# Shaping a minibinder against a cyclic nucleotide-binding domain-containing protein

The target is a cyclic nucleotide-binding domain-containing protein from Stenotrophomonas.

Target sequence: MKPSITYLHLLRHTPFFASLSTAQLRHAIDHSREWEVAAGTPLLGTATAEGRDDYWVLLDGGWELRYRGQVLRSGHADPGTWFSTTQLGPEPFELVTNAHSYVMQIPAQDMDAMLAQGFDFTARMDAGRALYQRLRDGTRPLTP

Starting binder sequence: PKQTIRMRMGPPDRVIARFEFDPEKGVLEVTVEDEEGVRRYKLPLDLKRLSPEEARRILEELRARR

Predicted complex (target, then binder):
């Protein structure tokens, strides 16, 4: 079974990748792991050892970040469409899908390489960083 | 409740895997497609839920013992 055409389509419709060329999208697919999972699937948490600093990108569906007693829900068009543990403090956390989802797991070294090559994620990464900064500070209201 | 996870990796490994897990029976079925063809495995697994991290670890173990 070869789902590669489906992932190129998913990335083209994912705002996180909106500024990338087709060649850059194929590069991202070739340097990542892609997962299709049901709602309620734990993707990452405090106990995660291997790939802990990888970037996760929600291509379709939805997920929740549970951190410091708060729940931050995000879809693929929201600032929280991507996640990395580097955005959190030392408190326990869990990232769990809340719908049938397609997610991309990008190793940190591959993300760094893409950034060094000029892949433009700036608007979406900045929006996410601002969101996570507010979550760490405990001053941001969570919705719903 | 039974759980299905599908995974794809790009080069250099180019792997497609499907994990079908029944936690009530404690049985995991794994279908792996790579350059060596399609292989199927059935193994016991004593977990409540399967995560991507655990699925990847299991896949690596299955591929390594060849």
């Amino acid at each position: 079974m070869k789902p590669s055409i489906t992932y190129l389509h998913l990335l083209r419709h994912t705002p996180f990748f909106a500024s990338l060329s087709t060649a850059q999208l194929r590069h991202a697919i070739d340097h990542s792991r892609e997962w299709e999972v049901a709602a309620g699937t734990p993707l990452l948490g405090t106990a995660t050892a291997e790939g802990r600093d990888d970037y996760w990108v929600l291509l379709d569906g939805g997920w929740e970040l549970r951190y410091r007693g708060q729940v931050l829900r995000s879809g693929h068009a929201d600032p929280g469409t991507w996640f990395s543990t580097t955005q959190l403090g030392p408190e326990p956390f869990e990232l769990v899908t809340n719908a049938h989802s397609y997610v991309m797991q990008i190793p940190a070294q591959d993300m760094d390489a893409m950034l060094a090559q000029g892949f433009d994620f700036t608007a979406r990464m900045d929006a996410g960083r601002a969101l996570y900064q507010r979550l760490r500070d405990g001053t941001r209201p969570l919705t719903p | 409740p039974k759980q299905t996870i599908r995974m794809r990796m790009g080069p250099p490994d180019r792997v497609i895997a499907r994990f079908e897990f029944d936690p009530e029976k404690g049985v995991l079925e794994v279908t792996v497609e790579d350059e060596e063809g399609v292989r199927r495995y059935k193994l016991p697994l004593d977990l409540k839920r399967l995560s991507p991290e655990e699925a990847r670890r299991i896949l690596e173990e299955l591929r390594a013992r060849r």

Every structure and outcome here is a computed prediction, and none is a laboratory measurement.

## The first strand

If we swap in Q to E at position 3 and I to R at position 5, does the binder hold the target any differently? Yes, its predicted hold is far weaker. The binder's Q3 only grazes target T41, while its I5 rests against target W35 and V37. The variant has no reliable pose, and the two mutations cannot be judged separately here. The starting sequence remains the working design.

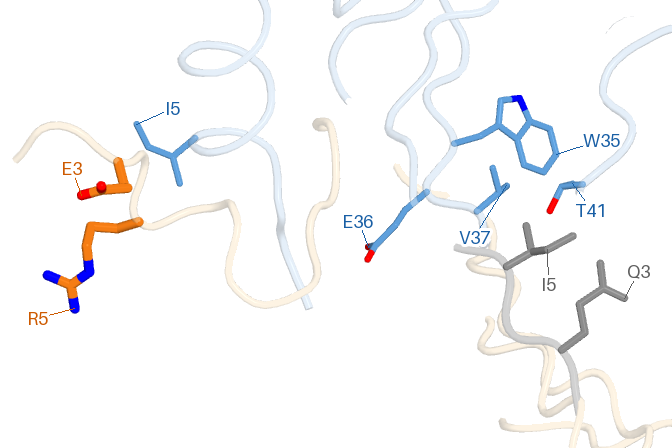
Q to E at position 3 and I to R at position 5 are overlaid on the earlier pose near target W35, V37 and T41, with old side chains gray, new ones orange and target residues blue. Throughout, dashed lines are the polar contacts of just the one model drawn; the text goes by what most predictions agree on, which may be fewer bonds.

Does T to L at position 4 sacrifice binding strength? No, predicted strength improves. Threonine only brushes target E36, V37 and A38, whereas leucine forms a backbone-to-backbone hydrogen bond with A38. The side chain may help indirectly, by settling the strand against the target's. L4 joins the working design.

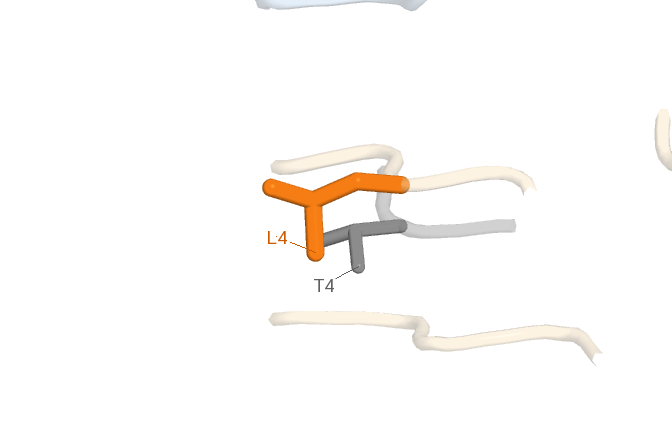
T to L at position 4, with no target residue close enough to draw.

Does the variant with only I to R at position 5 retain less affinity than the working design? Yes, it is predicted to retain far less. Isoleucine's fit against target W35 and V37 gives way to an uncertain pose, probably because a long, charged side chain suits this nonpolar patch poorly.

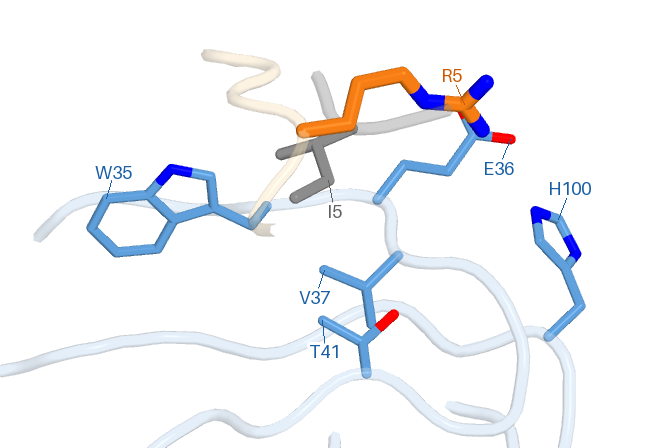
I to R at position 5, beside target W35, E36 and V37.

With M to W at position 7, does the binder hold on any differently? Yes, it loses much of its modelled hold. Methionine lies against target W35, and with tryptophan no dependable arrangement emerges. Both are hydrophobic, so the bulk of the double ring is a plausible cause.

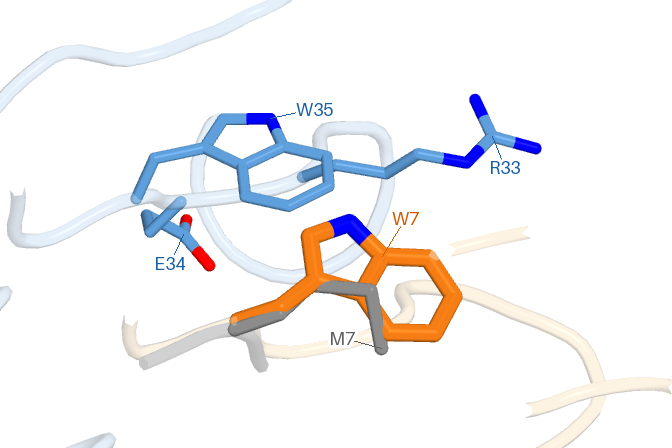
M to W at position 7, near target R33, E34 and W35.

## The first strand and the approach to the helix

Does L to E at position 50 cost binding strength? Yes, the predicted cost is large. This loop leucine only skims target T41 and P42, yet the variant cannot be placed reliably. Such light contacts do not explain the loss, though leucine may support the binder's own fold.

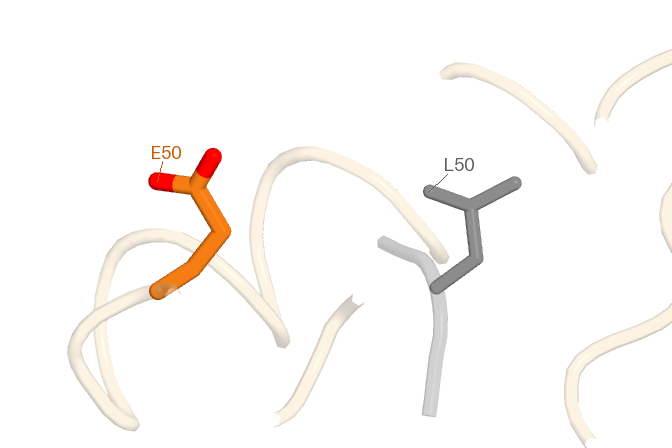
L to E at position 50, overlaid on the earlier pose, with no target residue in drawing range.

Does the variant with I to E at position 5 keep less affinity? Yes, computed affinity falls sharply. Glutamate, like arginine, leaves no trustworthy pose where isoleucine meets target W35 and V37. Since both charges fare badly, the patch seems to need a nonpolar partner.

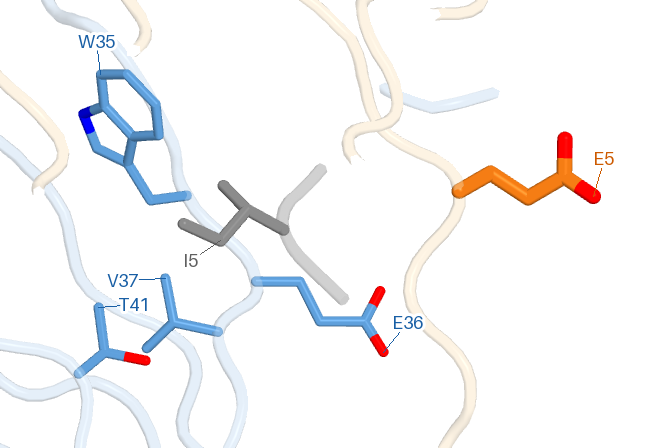
I to E at position 5, overlaid on the earlier pose beside target W35 and V37.

If we swap in K to P at position 48, does the hold change? Not really, it is predicted to be about the same. Neither residue makes a lasting contact with the target, and the loop appears to tolerate proline's rigidity. The working design keeps K48.

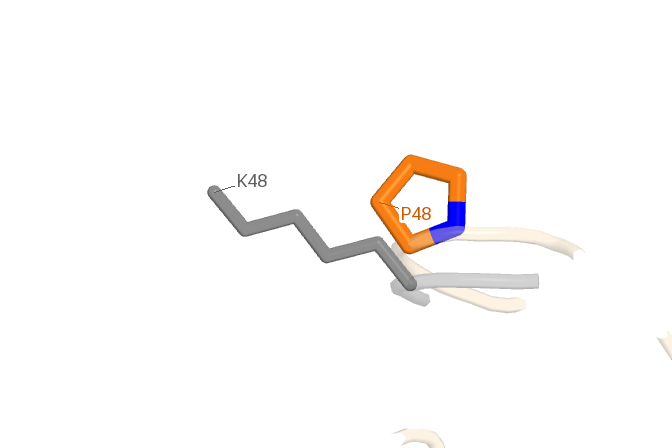
K to P at position 48, with no target residue near enough to show.

Do R to L at position 49 and E to Y at position 53 sacrifice strength? Yes, predicted strength drops. The binder's R49 hydrogen-bonds to the backbone of target A39 and G40, and its E53, on the helix, to that of target A49 and E50. Leucine makes only glancing contact, and tyrosine leans on target T48 and E50 without those bonds. The bond from binder L4 to target A38 also goes. Lost hydrogen bonding is a likely cause, though neither mutation can be singled out.

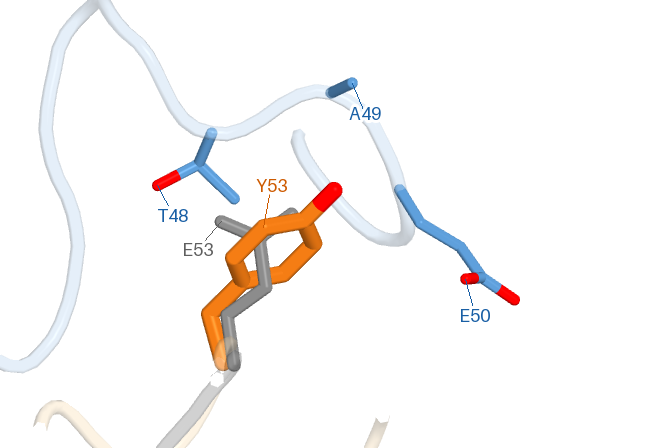
E to Y at position 53, beside target T48, A49 and E50.

Does S to E at position 51 leave less affinity than the working design has? Yes, far less is expected. The small serine sits against target P42 just before the binder's helix, and glutamate yields no reliable pose. It may be too large for the spot, or less able to cap the helix.

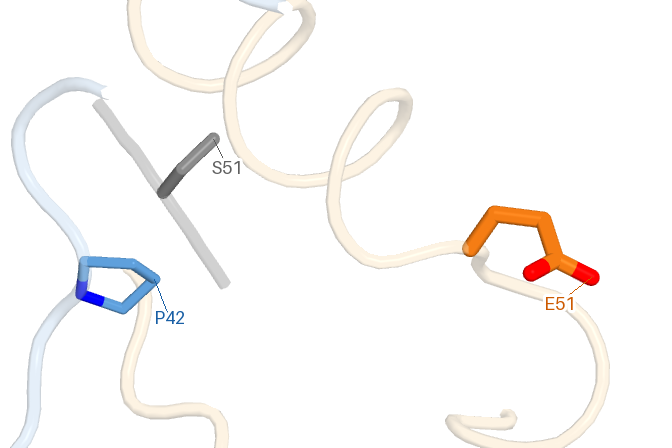
S to E at position 51, overlaid on the earlier pose next to target P42.

With I to K at position 5 and R to K at position 49, does the binder hold differently? Yes, its computed hold is far weaker. Isoleucine's packing on target W35 and V37 and arginine's bonds to target A39 and G40 give way to an unsettled pose. A charge at position 5 is the likelier culprit, given the earlier variants, but position 49 may contribute.

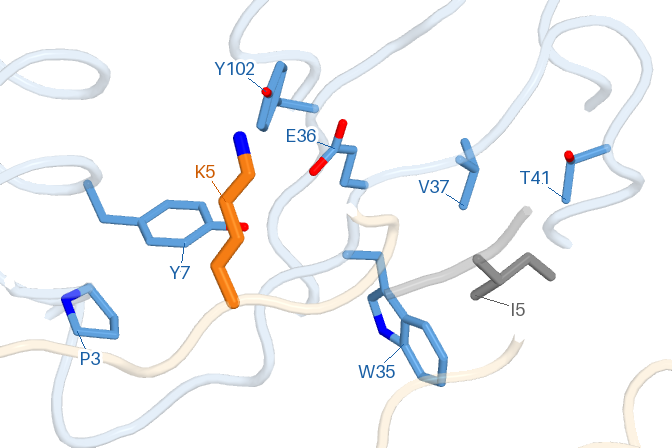
I to K at position 5, overlaid on the earlier pose near target W35, V37 and T41.

## The loop after the first strand, and the helix

Does P to R at position 11 give up binding strength? No, modelled strength improves. Proline touches target D30, while arginine lies against both D30 and H31 and forms a salt bridge with target D110. Its reach and positive charge seem to suit this acidic area. Binder R8 also gains a hydrogen bond to the backbone of target I29. R11 joins L4 in the working design.

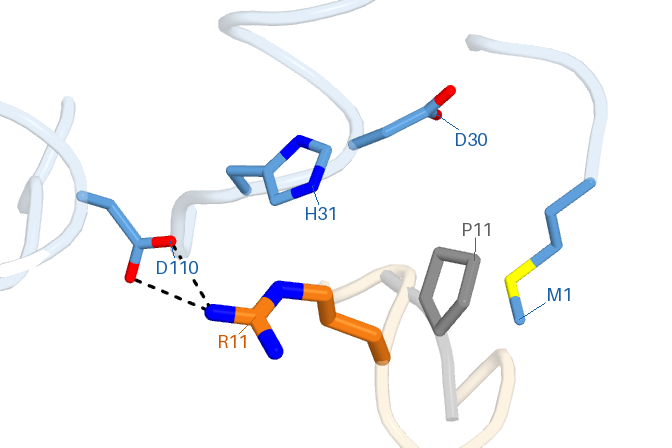
P to R at position 11, with target D30, H31 and D110.

Does the variant with P to Y at position 52 and E to P at position 53 retain less affinity? Yes, far less, by prediction. Binder P52 nestles among target W35, L43 and W56, binder E53 bonds to the target's backbone, and the variant has no convincing pose. Tyrosine may crowd the pocket, and proline cannot make glutamate's side-chain bonds, so either could be responsible.

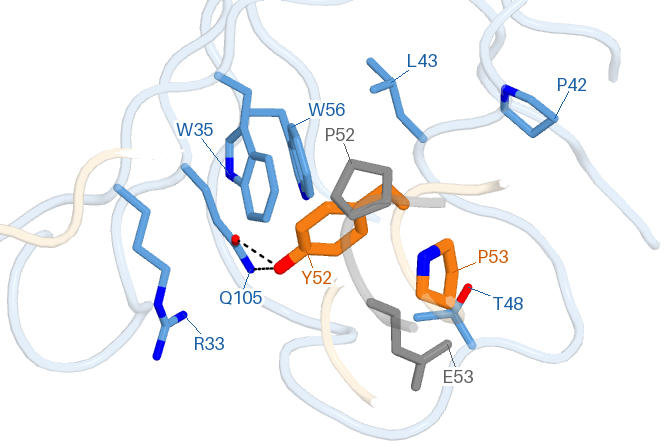
P to Y at position 52 and E to P at position 53, near target W35, L43, T48 and W56.

If we swap in R to Q at position 11 and P to I at position 52, is the hold any different? Not really, the predicted hold is much the same. Glutamine loses the salt bridge with target D110. Isoleucine keeps the pocket contacts, adds target V37 and makes a backbone hydrogen bond with target P42. A loss and a gain may be cancelling, and neither mutation is carried forward.

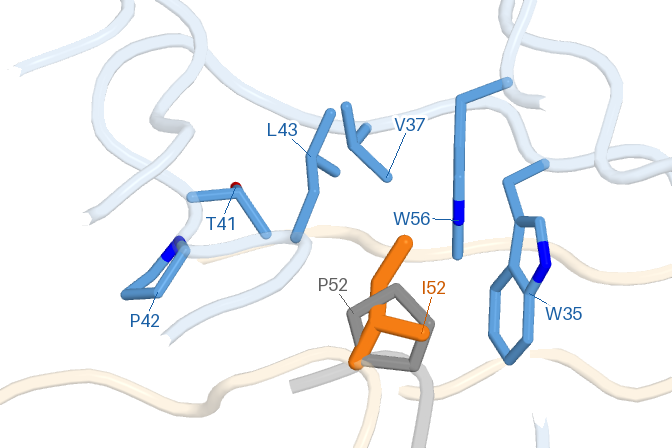
P to I at position 52, among target W35, V37, P42, L43 and W56.

Does R to L at position 11 sacrifice strength? Yes, computed strength declines. Leucine still touches target D30 and adds a backbone bond to it, but gives up target H31 and the salt bridge with D110. The new bond apparently does not make up the difference.

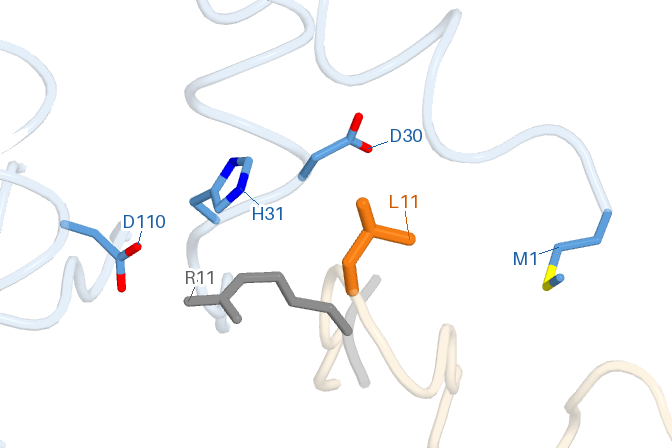
R to L at position 11, near target D30, H31 and D110.

Does R to M at position 11 leave less affinity? Yes, predicted affinity is lower. Methionine, like leucine, engages only target D30, and binder M9 loses contact with target R33. A long, flexible side chain seems insufficient without arginine's charged tip.

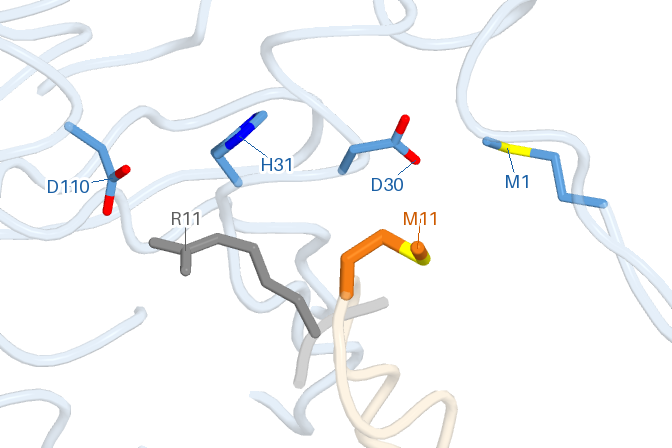
R to M at position 11, shown with target D30, H31 and D110.

## The strands, loop and helix around target W35 and P42

With F to M at position 19, does the binder hold on differently? Yes, its modelled hold is far weaker. On the second strand, phenylalanine scarcely reaches target W35. Methionine contacts target W35 and V37 and bonds to the backbone of target E36, but the whole pose shifts. Phenylalanine may brace the binder's core, so new contacts at one residue need not mean a better interface.

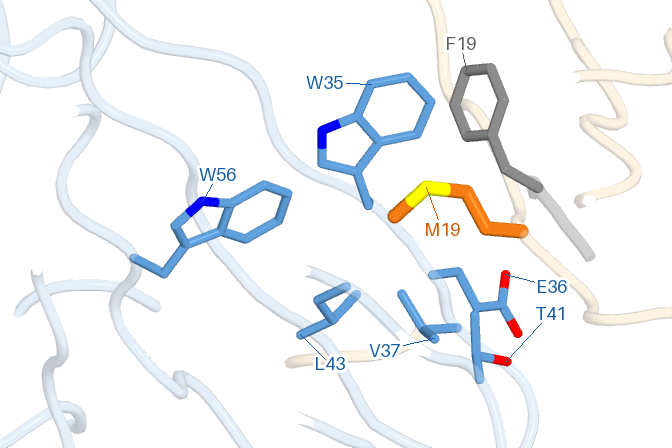
F to M at position 19, with the old binder overlaid on the new pose near target W35, E36 and V37.

Do M to F at position 7 and P to L at position 52 sacrifice strength? No, predicted strength rises. Phenylalanine keeps methionine's contacts with target R33 and W35. Leucine keeps target W35, L43 and W56, adds V37 and T41, and bonds to the backbone of target P42, presumably through the amide hydrogen that proline lacks. Binder E53 trades its bonds to the target's backbone for one to target T48. Neither mutation can take sole credit, and both enter the working design.

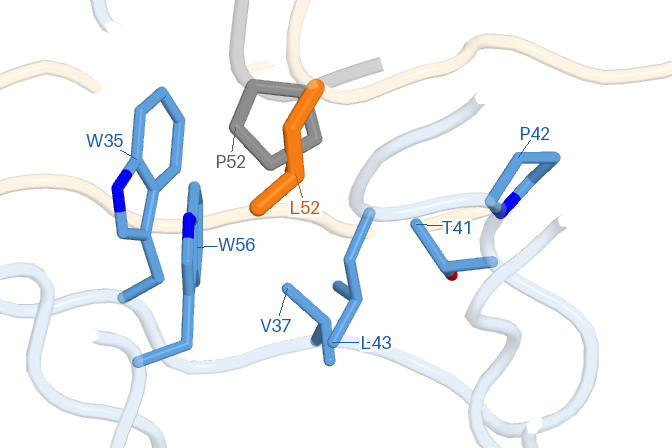
P to L at position 52, among target W35, V37, T41, P42, L43 and W56.

Does the variant with L to F at position 50 retain less affinity? Yes, it is expected to retain far less. Both residues only brush target T41 and P42, but binder R49 loses its bond to target A39, and binder L52 loses contact with target T41. Together with the glutamate result, this suggests that leucine's shape helps position the loop.

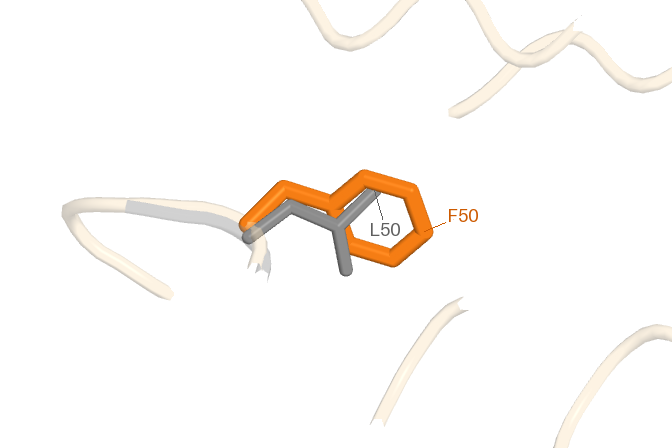
L to F at position 50, with no target residue close enough to appear.

If we swap in F to V at position 7, does the hold change? Yes, the predicted hold weakens. Valine still meets target W35 but no longer reaches target R33, which now lies near the like charge of binder R56. Valine seems too short where tryptophan seems too bulky, and the working design keeps F7.

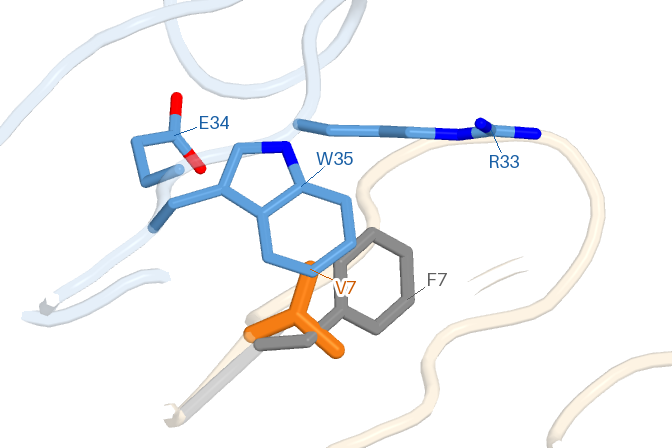
F to V at position 7, beside target R33, E34 and W35.

## The whole interface

The best design overall carries T to L at position 4, M to F at position 7, P to R at position 11 and P to L at position 52. It is predicted to bind far better than the start, with a confidently modelled interface.

Final binder sequence: PKQLIRFRMGRPDRVIARFEFDPEKGVLEVTVEDEEGVRRYKLPLDLKRLSLEEARRILEELRARR

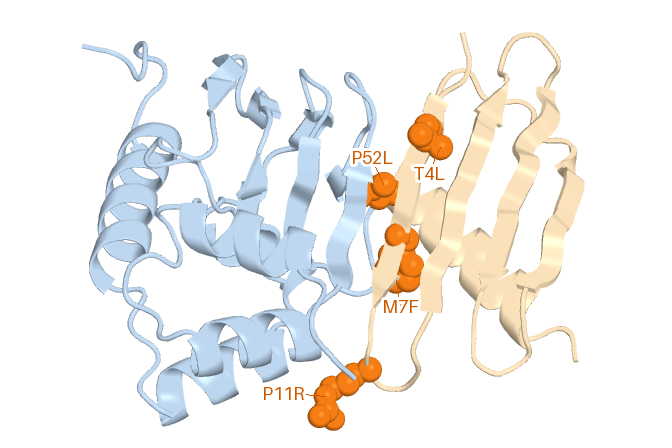
The final complex, with the target pale blue, the binder pale orange and the mutated side chains as orange spheres.

What does this target want from a binder? The predictions favor a strand whose backbone pairs with target A38, E36 and E34 through binder L4, R6 and R8, with the two arginines also forming salt bridges to those glutamates. Around target W35, they favor nonpolar side chains of fitting size: isoleucine at binder position 5, and phenylalanine at 7 together with leucine at 52.

At the edges, they favor binder R49 and E53 for hydrogen bonding, and arginine at position 11 against target D30 and H31, although its salt bridge to target D110 is not evident in the final model. They argue against a charge at position 5, tryptophan or valine at 7, leucine or methionine at 11, glutamate at 51, and tyrosine at 52 paired with proline at 53. They also favor keeping binder F19 and L50, which hardly touch the target yet fare far worse with every replacement tried.